Varying an antibody Fv against a bacterial apoptosis-inducing membrane protein

The surface covered by this antibody Fv is built mainly from beta strands, bordered by loops and a helix. It offers a hydrophobic patch of leucine and tyrosines, a pair of acidic side chains with a lysine nearby, and exposed backbone available for hydrogen bonding. It belongs to an apoptosis-inducing membrane protein from Pseudomonadota.

Target sequence: MAKYITLDTANDGNVHINTDQILYAETASSTAGDIYLSNGTHKLTVTGTGLTSGFAENVNTALVTAAETSWTNAAVAVSKDGGLVFTSIAIGTV

Starting Fv: VH: QVQLQQSGDDLVKPGASVKLSCKASGYTFTNHSMDWIKQRPGQGLEWIGRILTLVGYAYYNEIFKGKATLTVDISSSTAYIQLSSLSSEDSAVYFCARRSSSGYALGYWGQGTSVTVSS VL: DIQMTQSPASLSASVGETVTITCRTSGDIDDELAWYQQKQGKSPQLLVYNANNLADGVPSRFSGSGSVTQYTLKISSLQPEDFGNYYCQHYYKLPLTFGGGTKVEIK

Computed backbone of the complex, before any changes:
């Protein structure tokens, strides 16, 4: 059963990412978080603010929660705990 | 506060292997990738690869595939590069580096480890 | 792969002069370009990121400019501590590549 994490972004709305497509989350800077995709060639870049406060941690927590959750909770929101703001998301190459 | 402390210089024989270390401190190791860069004496900089520390997945510059192997030990916050089948072309300083908190450029560098392959 | 062509390979200048180093890329890198300074026997140090932003603690006599495929590092009022090697580098996509370097010698 497919599981998703969601990112609530100001410009792109609530974006769903299939957990099977996520390889690694990196806190790239205070304004950028990278989600490396399992194809090895692409990443999603989340633009925002305060991301050094826990972007990678909050994505990883959502992934663990999604893996442990029953089928009735197929989508898990990535927390903004620590004062994170998600503004937009874009696909790019690694 | 971010510090990358690299292992000491090595003198090695042709055909051998060497494993260099880069110990990170001052940040959460698994939240950031680590890059490795080669510099031959009197020459420029070459990117070797990037390791995604939490998962141990590495991207390599094509010219270093088969030569370099990137690994990590999460428990010690240490990244490694292993160089195999050493030849004189492998004599160089090897740097570990992490991307800056301000952007994607490499803002934090280890002091470098010099590898000398004796003839 | 994106190739980086840096010029000149070396230059000599007197203290107080202004020097310019150019980096040309084989494709558009969306201003994802850094400049590094490396003094003899030391690690590279980041000077400029995103083509025109000074890294923390870098003197204002350094400036970066350019776009698309042509980028420039300018050093105004050259000081004795500015001698060494300078490298451009893109981070638009993997593999990361560096320019060939520019050796700056002070007369």
């Amino acid at each position: 059963m497919a599981k998703y994490i969601t990112l609530d972004t100001a410009n792109d709305g609530n974006v769903h990412i299939n957990t099977d497509q996520i390889l690694y989350a990196e806190t790239a800077s205070s304004t950028a978080g990278d989600i490396y995709l399992s194809n090895g060639t692409h990443k999603l870049t989340v633009t925002g603010t305060g991301l050094t406060s826990g972007f990678a941690e909050n994505v990883n927590t959502a992934l663990v929660t999604a893996a442990e959750t029953s089928w009735t909770n197929a989508a898990v929101a990535v927390s903004k705990d620590g004062g994170l703001v998600f503004t937009s998301i874009a696909i790019g190459t690694v | 506060q971010v510090q990358l402390q690299q292992s000491g210089d090595d003198l090695v024989k042709p055909g051998a292997s060497v494993k260099l270390s880069c110990k990170a401190s001052g940040y959460t190791f698994t939240n950031h990738s680590m890059d490795w860069i080669k510099q031959r004496p009197g020459q420029g900089l070459e990117w070797i690869g990037r390791i995604l520390t939490l998962v141990g997945y590495a991207y390599y510059n094509e010219i270093f595939k088969g030569k370099a192997t990137l690994t990590v030990d999460i428990s010690s916050s240490t990244a490694y590069i292993q160089l195999s089948s050493l030849s004189s072309e492998d004599s160089a300083v090897y740097f570990c580096a992490r991307r800056s908190s301000s952007g994607y450029a490499l803002g934090y560098w280890g002091q470098g480890t010099s590898v000398t392959v004796s003839s | 792969d994106i190739q980086m062509t840096q010029s000149p390979a070396s230059l000599s200048a007197s203290v107080g002069e202004t020097v310019t180093i150019t980096c040309r890329t084989s494709g558009d890198i969306d201003d994802e370009l850094a400049w590094y300074q490396q003094k003899q026997g030391k690690s590279p140090q980041l000077l400029v990121y995103n083509a025109n932003n000074l890294a923390d603690g870098v003197p204002s006599r350094f400036s970066g400019s350019g776009s698309v495929t042509q980028y420039t590092l300018k050093i105004s009022s050259l000081q004795p501590e500015d001698f060494g090697n300078y490298y451009c580098q893109h981070y638009y996509k993997l593999p990361l590549t560096f320019g060939g370097g520019t050796k700056v010698e002070i007369k």

HC and LC mark the binder's heavy and light chains, each numbered sequentially rather than by an antibody scheme. Every structure here, and every gain or loss in binding, is a computational estimate and not a measurement. Each variant is built on and compared with the template, the best design so far, which at first is the starting Fv.

The first variant, HC Y59V + LC L94I, is predicted to underperform the template by a wide margin. HC Y59, in CDR-H2, lies against target Y36, G40 and V94 and hydrogen bonds to the G40 backbone. LC L94, in CDR-L3, pairs its backbone with target V94 and packs there. Valine lacks tyrosine's reach and hydroxyl, a plausible cost, but the variant cannot be placed reliably and either substitution could be responsible.

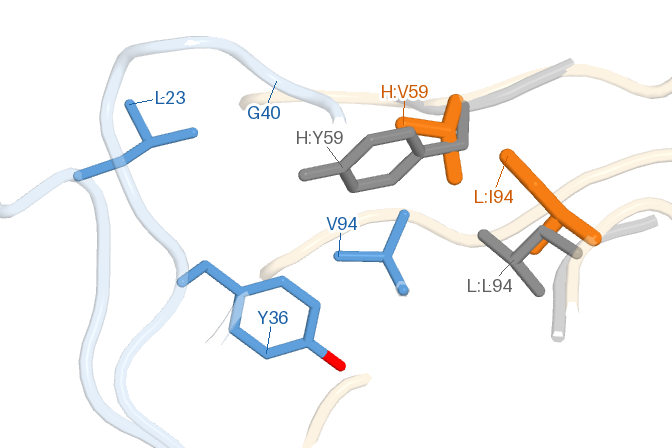
HC Y59V + LC L94I overlaid on the template's pose, with old side chains gray, new ones orange, and target L23, Y36, G40 and V94 blue. These views use one predicted model apiece and draw its polar contacts as dashes; a bond that most other predictions lack is treated as absent in the text.

The HC Y59A + HC S100A form performs far worse than the template in the model, again without a dependable binding mode. HC S100, in CDR-H3, only grazes target A28 and S29, so suspicion falls on the missing tyrosine ring, though it is not tested alone.

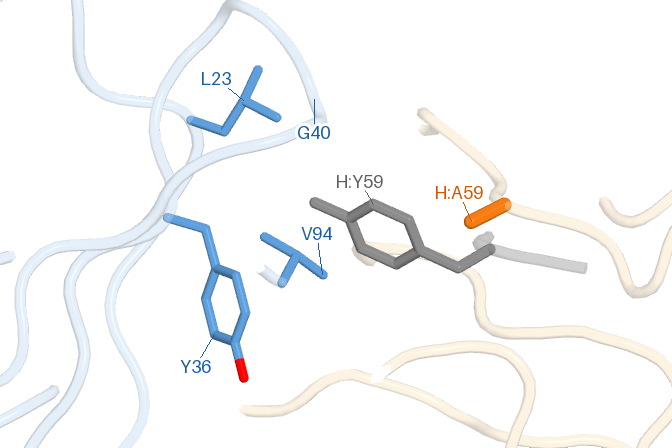
HC Y59A near target L23, Y36, G40 and V94.

With HC S100E, predicted affinity drops sharply and the pose becomes uncertain. The serine's faint contacts do not explain this. A long, charged side chain may disturb the loop, or be unwelcome near an acidic surface.

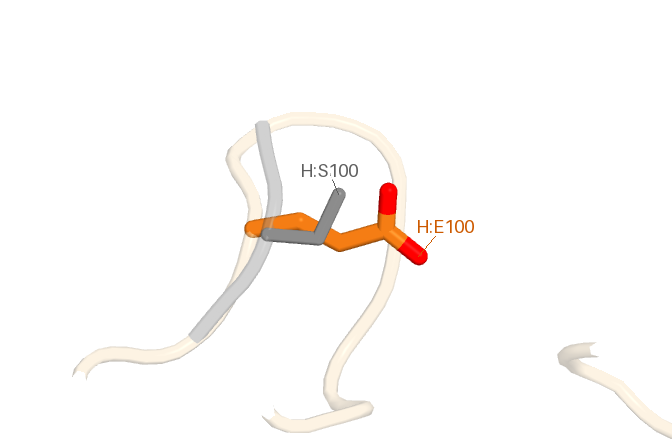
HC S100E overlaid on the template's pose, with no target residue close enough to draw.

Computed binding by HC R99L falls far behind the template's. This CDR-H3 arginine forms salt bridges with target E26 and D34 and a hydrogen bond with Y36, despite the like charge of target K43 nearby. Leucine can make none of these bonds, which probably explains why no convincing complex emerges.

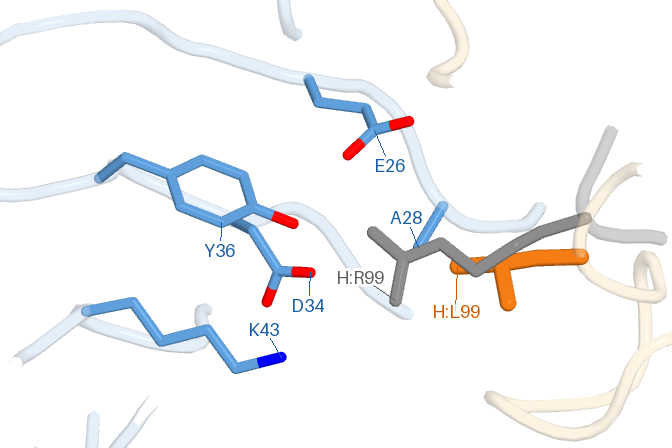
HC R99L among target E26, A28, D34, Y36 and K43.

HC G103D is predicted to underperform the template heavily, with no settled pose. The glycine merely brushes target A28 and S29. Aspartate adds bulk and charge and restricts the backbone, any of which might upset CDR-H3.

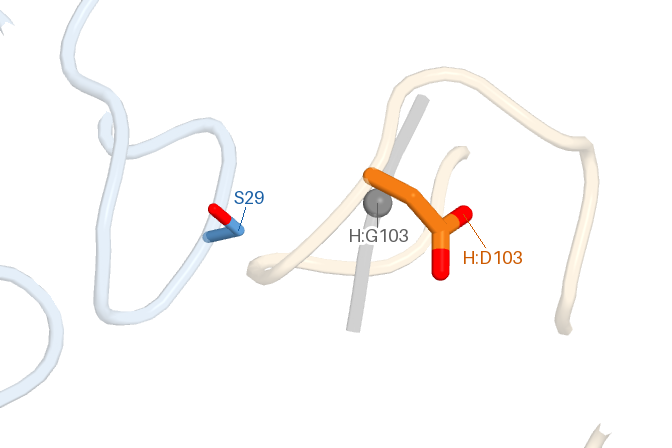
HC G103D overlaid on the template's pose, beside target S29.

Against the target, the HC S101P + LC L94V form is modelled as far worse, and its placement is unreliable. Both original residues make backbone hydrogen bonds, HC S101 with target S30 and LC L94 with target V94. Proline has no amide hydrogen to donate and stiffens the loop, while valine shortens the LC side chain. Their effects cannot be separated.

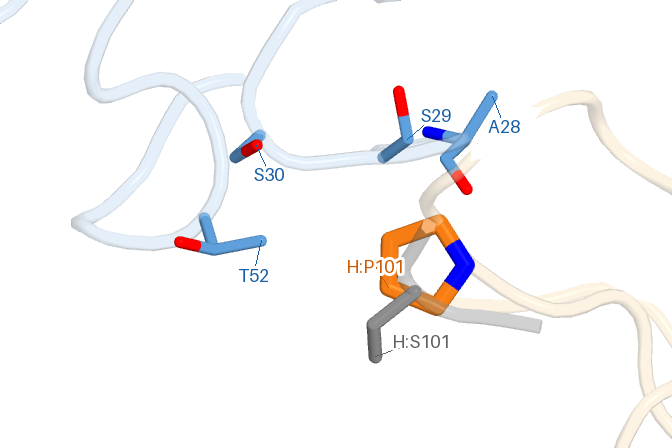
HC S101P overlaid on the template's pose, near target A28, S29, S30 and T52.

As a result of HC L52Y + HC R99M, expected affinity decreases steeply, leaving no trustworthy pose. HC L52 nestles among target L23, Y24 and Y36, where tyrosine may be too large. Methionine at HC 99, like leucine before it, offers the acidic pair no positive charge.

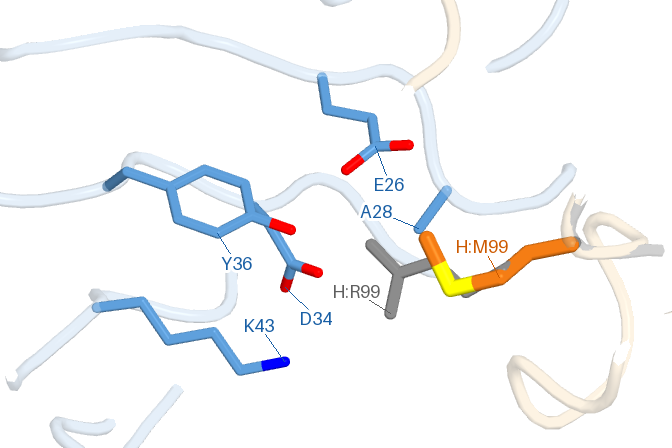
HC R99M overlaid on the template's pose, among target E26, A28, D34, Y36 and K43.

Predicted binding by HC L54A + HC S102F + LC D31K trails the template's. Alanine still packs on target Y24, as leucine does. HC 102 only skims target S29 in either form, and LC 31 makes no lasting contact. A smaller hydrophobic surface against Y24 may matter, but the contacts single out no cause.

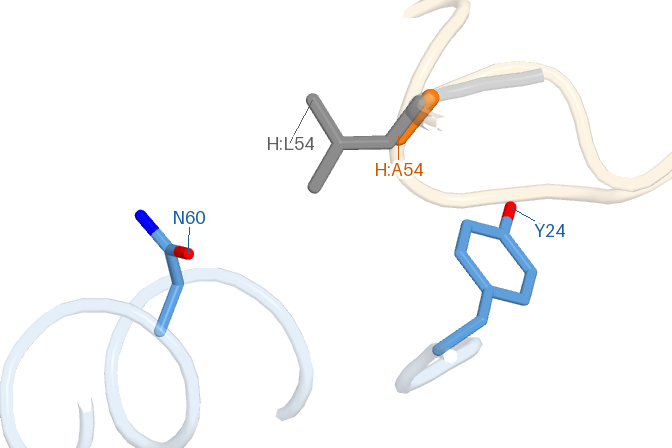
HC L54A beside target Y24 and N60.

The HC N31S + HC S33G + HC S101P variant greatly underperforms the template in the calculation and cannot be positioned with confidence. In CDR-H1, N31 pairs with the backbone of target T27, rests on A56 and E57, and hydrogen bonds to E57. HC S33 binds target E26 through both backbone and side chain. Trimming both residues plausibly weakens this network, although the proline could also be to blame.

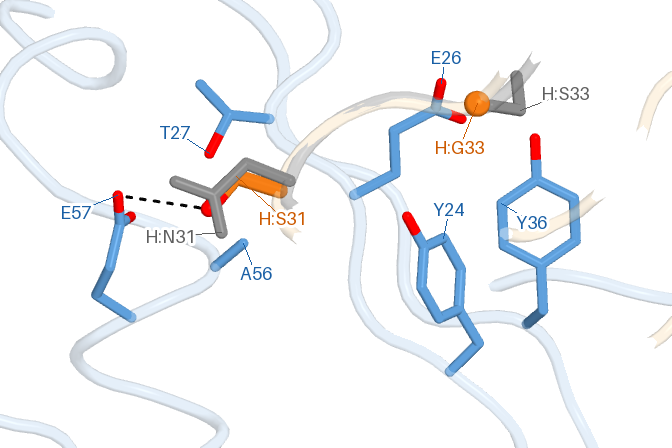
HC N31S + HC S33G with target Y24, E26, T27, Y36, A56 and E57.

The HC L54I form is predicted to perform far worse than the template, and its pose is in doubt. Isoleucine is as hydrophobic as the leucine that packs on target Y24, but it branches closer to the backbone. This suggests that shape matters here, for the packing or for the loop itself.

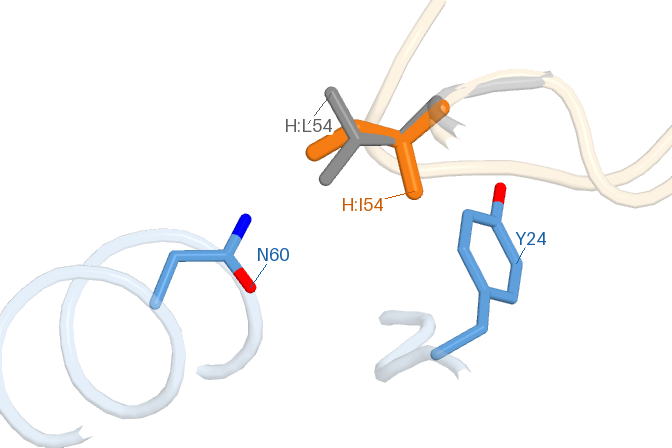
HC L54I beside target Y24 and N60.

With HC S100K + HC Y104F, computed affinity decreases greatly and no clear binding mode remains. HC Y104, in CDR-H3, lies on target A28, A32 and D34 and hydrogen bonds to D34. Phenylalanine cannot make that bond, but the variant also puts another long side chain at HC 100, so the cause stays open.

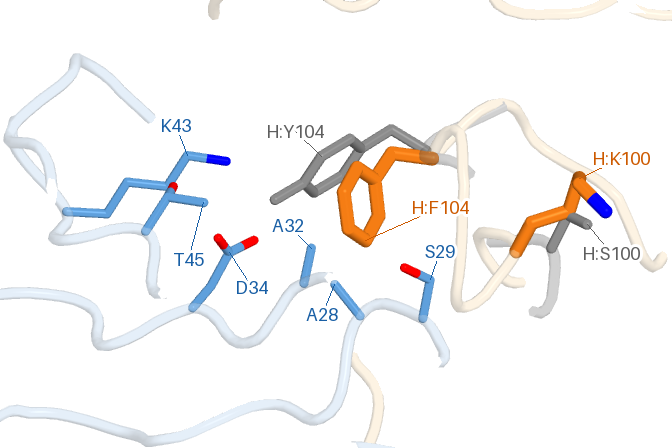
HC S100K + HC Y104F overlaid on the template's pose, near target A28, S29, A32, D34, K43 and T45.

Predicted binding by HC S101D surpasses the template's. Aspartate keeps the serine's backbone hydrogen bond with target S30 and adds packing against T52 in the helix. Unlike proline, it seems to extend the contact while leaving the backbone free to pair. This variant becomes the template.

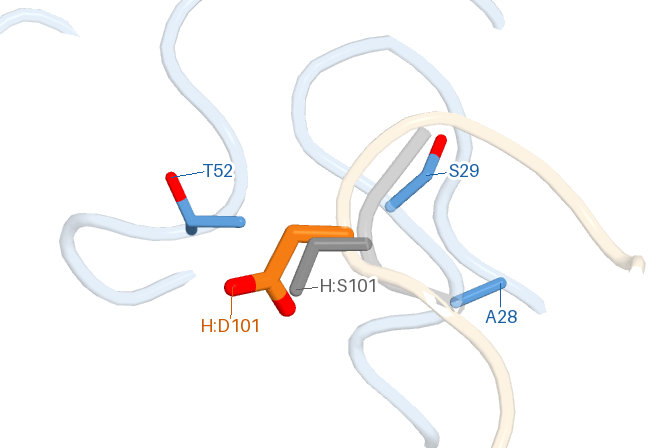
HC S101D near target A28, S29 and T52.

HC Y104K + LC A55M is predicted to outperform that template. Lysine still packs on target A28 and A32, but loses the contacts with D34 and sits near the like-charged K43. LC 55, in CDR-L2, has no stable contact before or after. Elsewhere, HC R50 takes over from HC R99 in hydrogen bonding to target Y36, and HC D101 gains another bond to target S30. The benefit may come from this rearrangement, and neither substitution can claim it alone. Both are carried forward.

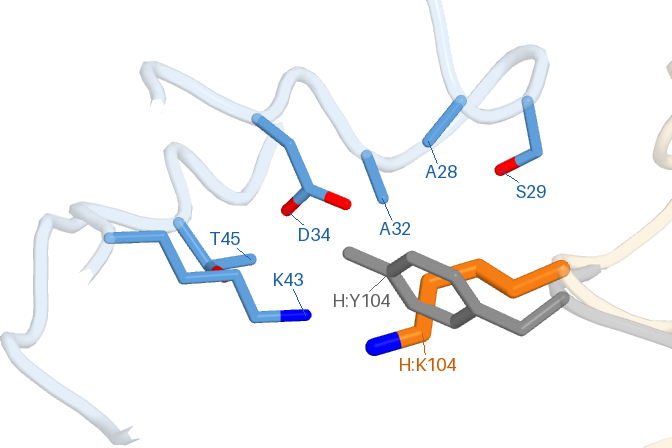
HC Y104K near target A28, S29, A32, D34, K43 and T45.

The HC S100G + HC A105G form performs far worse than the new template in the model. HC 100 now grazes only target A28, and HC 105 stays off the target. The losses lie elsewhere: HC N31 no longer packs on target E57, HC V55 leaves target L23, and HC Y59 loses its bond to target G40. A change in CDR-H3 apparently shifts how the whole Fv sits.

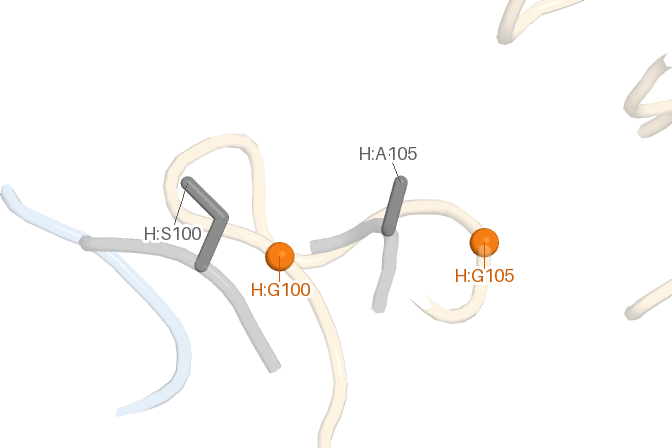
HC S100G + HC A105G, with no target residue close enough to draw.

As a result of HC S100G + HC K104G, predicted affinity decreases. Glycine at HC 104 removes the charge near target K43, but trades packing on A28 and A32 for a light touch on A28 and S29. HC D101 loses both hydrogen bonds to target S30, and HC N31 its packing on target E57, suggesting a less well seated loop.

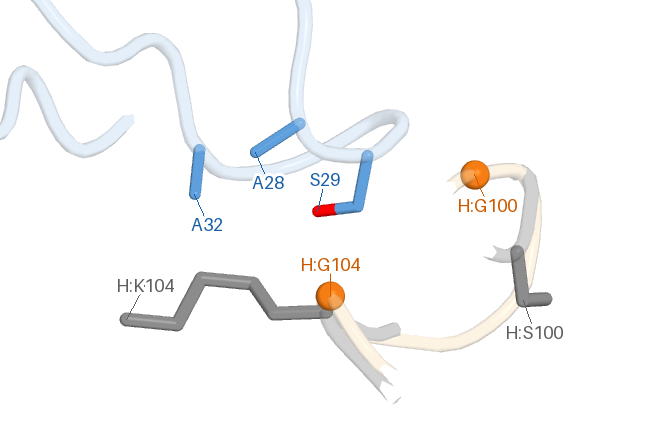
HC S100G + HC K104G near target A28, S29 and A32.

Computed binding by HC S100G + HC K104G + HC A105G exceeds the template's, and all three substitutions are kept. HC G100 brushes target A28 and S29, G104 and G105 make no persistent contact, and HC D101 retains its bonds to target S30. The contacts do not explain the gain. Since both tested pairs lose, the glycines seem to act together, perhaps allowing a loop shape that neither pair supports.

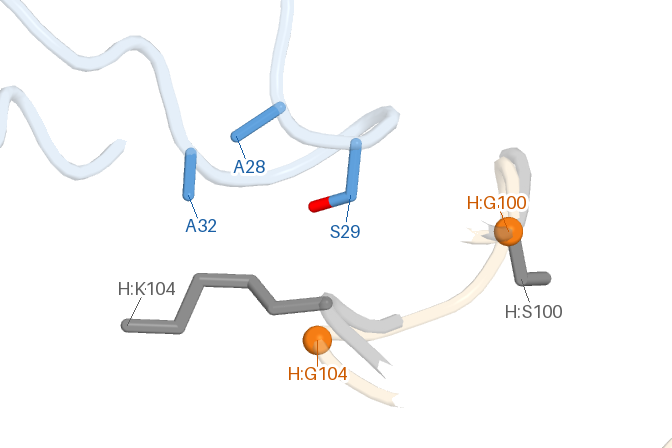
HC S100G + HC K104G near target A28, S29 and A32.

This variant is the best overall, with a confidently modelled interface and a large predicted advantage over the starting Fv. Relative to the start, it carries HC S100G + HC S101D + HC Y104G + HC A105G + LC A55M.

Final Fv: VH: QVQLQQSGDDLVKPGASVKLSCKASGYTFTNHSMDWIKQRPGQGLEWIGRILTLVGYAYYNEIFKGKATLTVDISSSTAYIQLSSLSSEDSAVYFCARRGDSGGGLGYWGQGTSVTVSS VL: DIQMTQSPASLSASVGETVTITCRTSGDIDDELAWYQQKQGKSPQLLVYNANNLMDGVPSRFSGSGSVTQYTLKISSLQPEDFGNYYCQHYYKLPLTFGGGTKVEIK

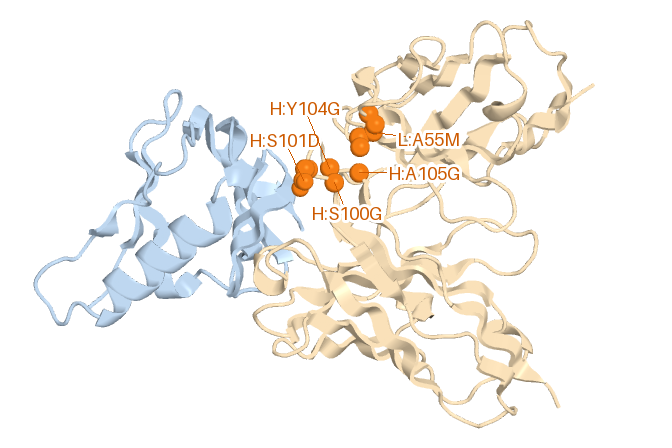
The final complex, with the target pale blue, the binder pale orange, and side chains that differ from the start as orange spheres.

The predictions favor a binder that keeps arginine at HC 99 against target E26 and D34, and leucines at HC 52 and 54 on the patch formed by target L23, Y24 and Y36. They also favor tyrosine at HC 59 reaching target G40, and leucine at LC 94 against target V94. HC 30 to 33 supply hydrogen bonds to target Y24, E26, T27 and E57, with asparagine at HC 31 and serine at HC 33. Apart from HC 54 and 99, these preferences rest on contacts and combined substitutions.

In CDR-H3, the predictions favor aspartate at HC 101, pairing with target S30 and reaching T52, and glycine at HC 103. Glycines at HC 100, 104 and 105 are favored as a set. The changes to avoid, by these estimates, are an uncharged HC 99, isoleucine at HC 54, aspartate at HC 103, long charged side chains at HC 100, and probably proline at HC 101 or a small residue at HC 59.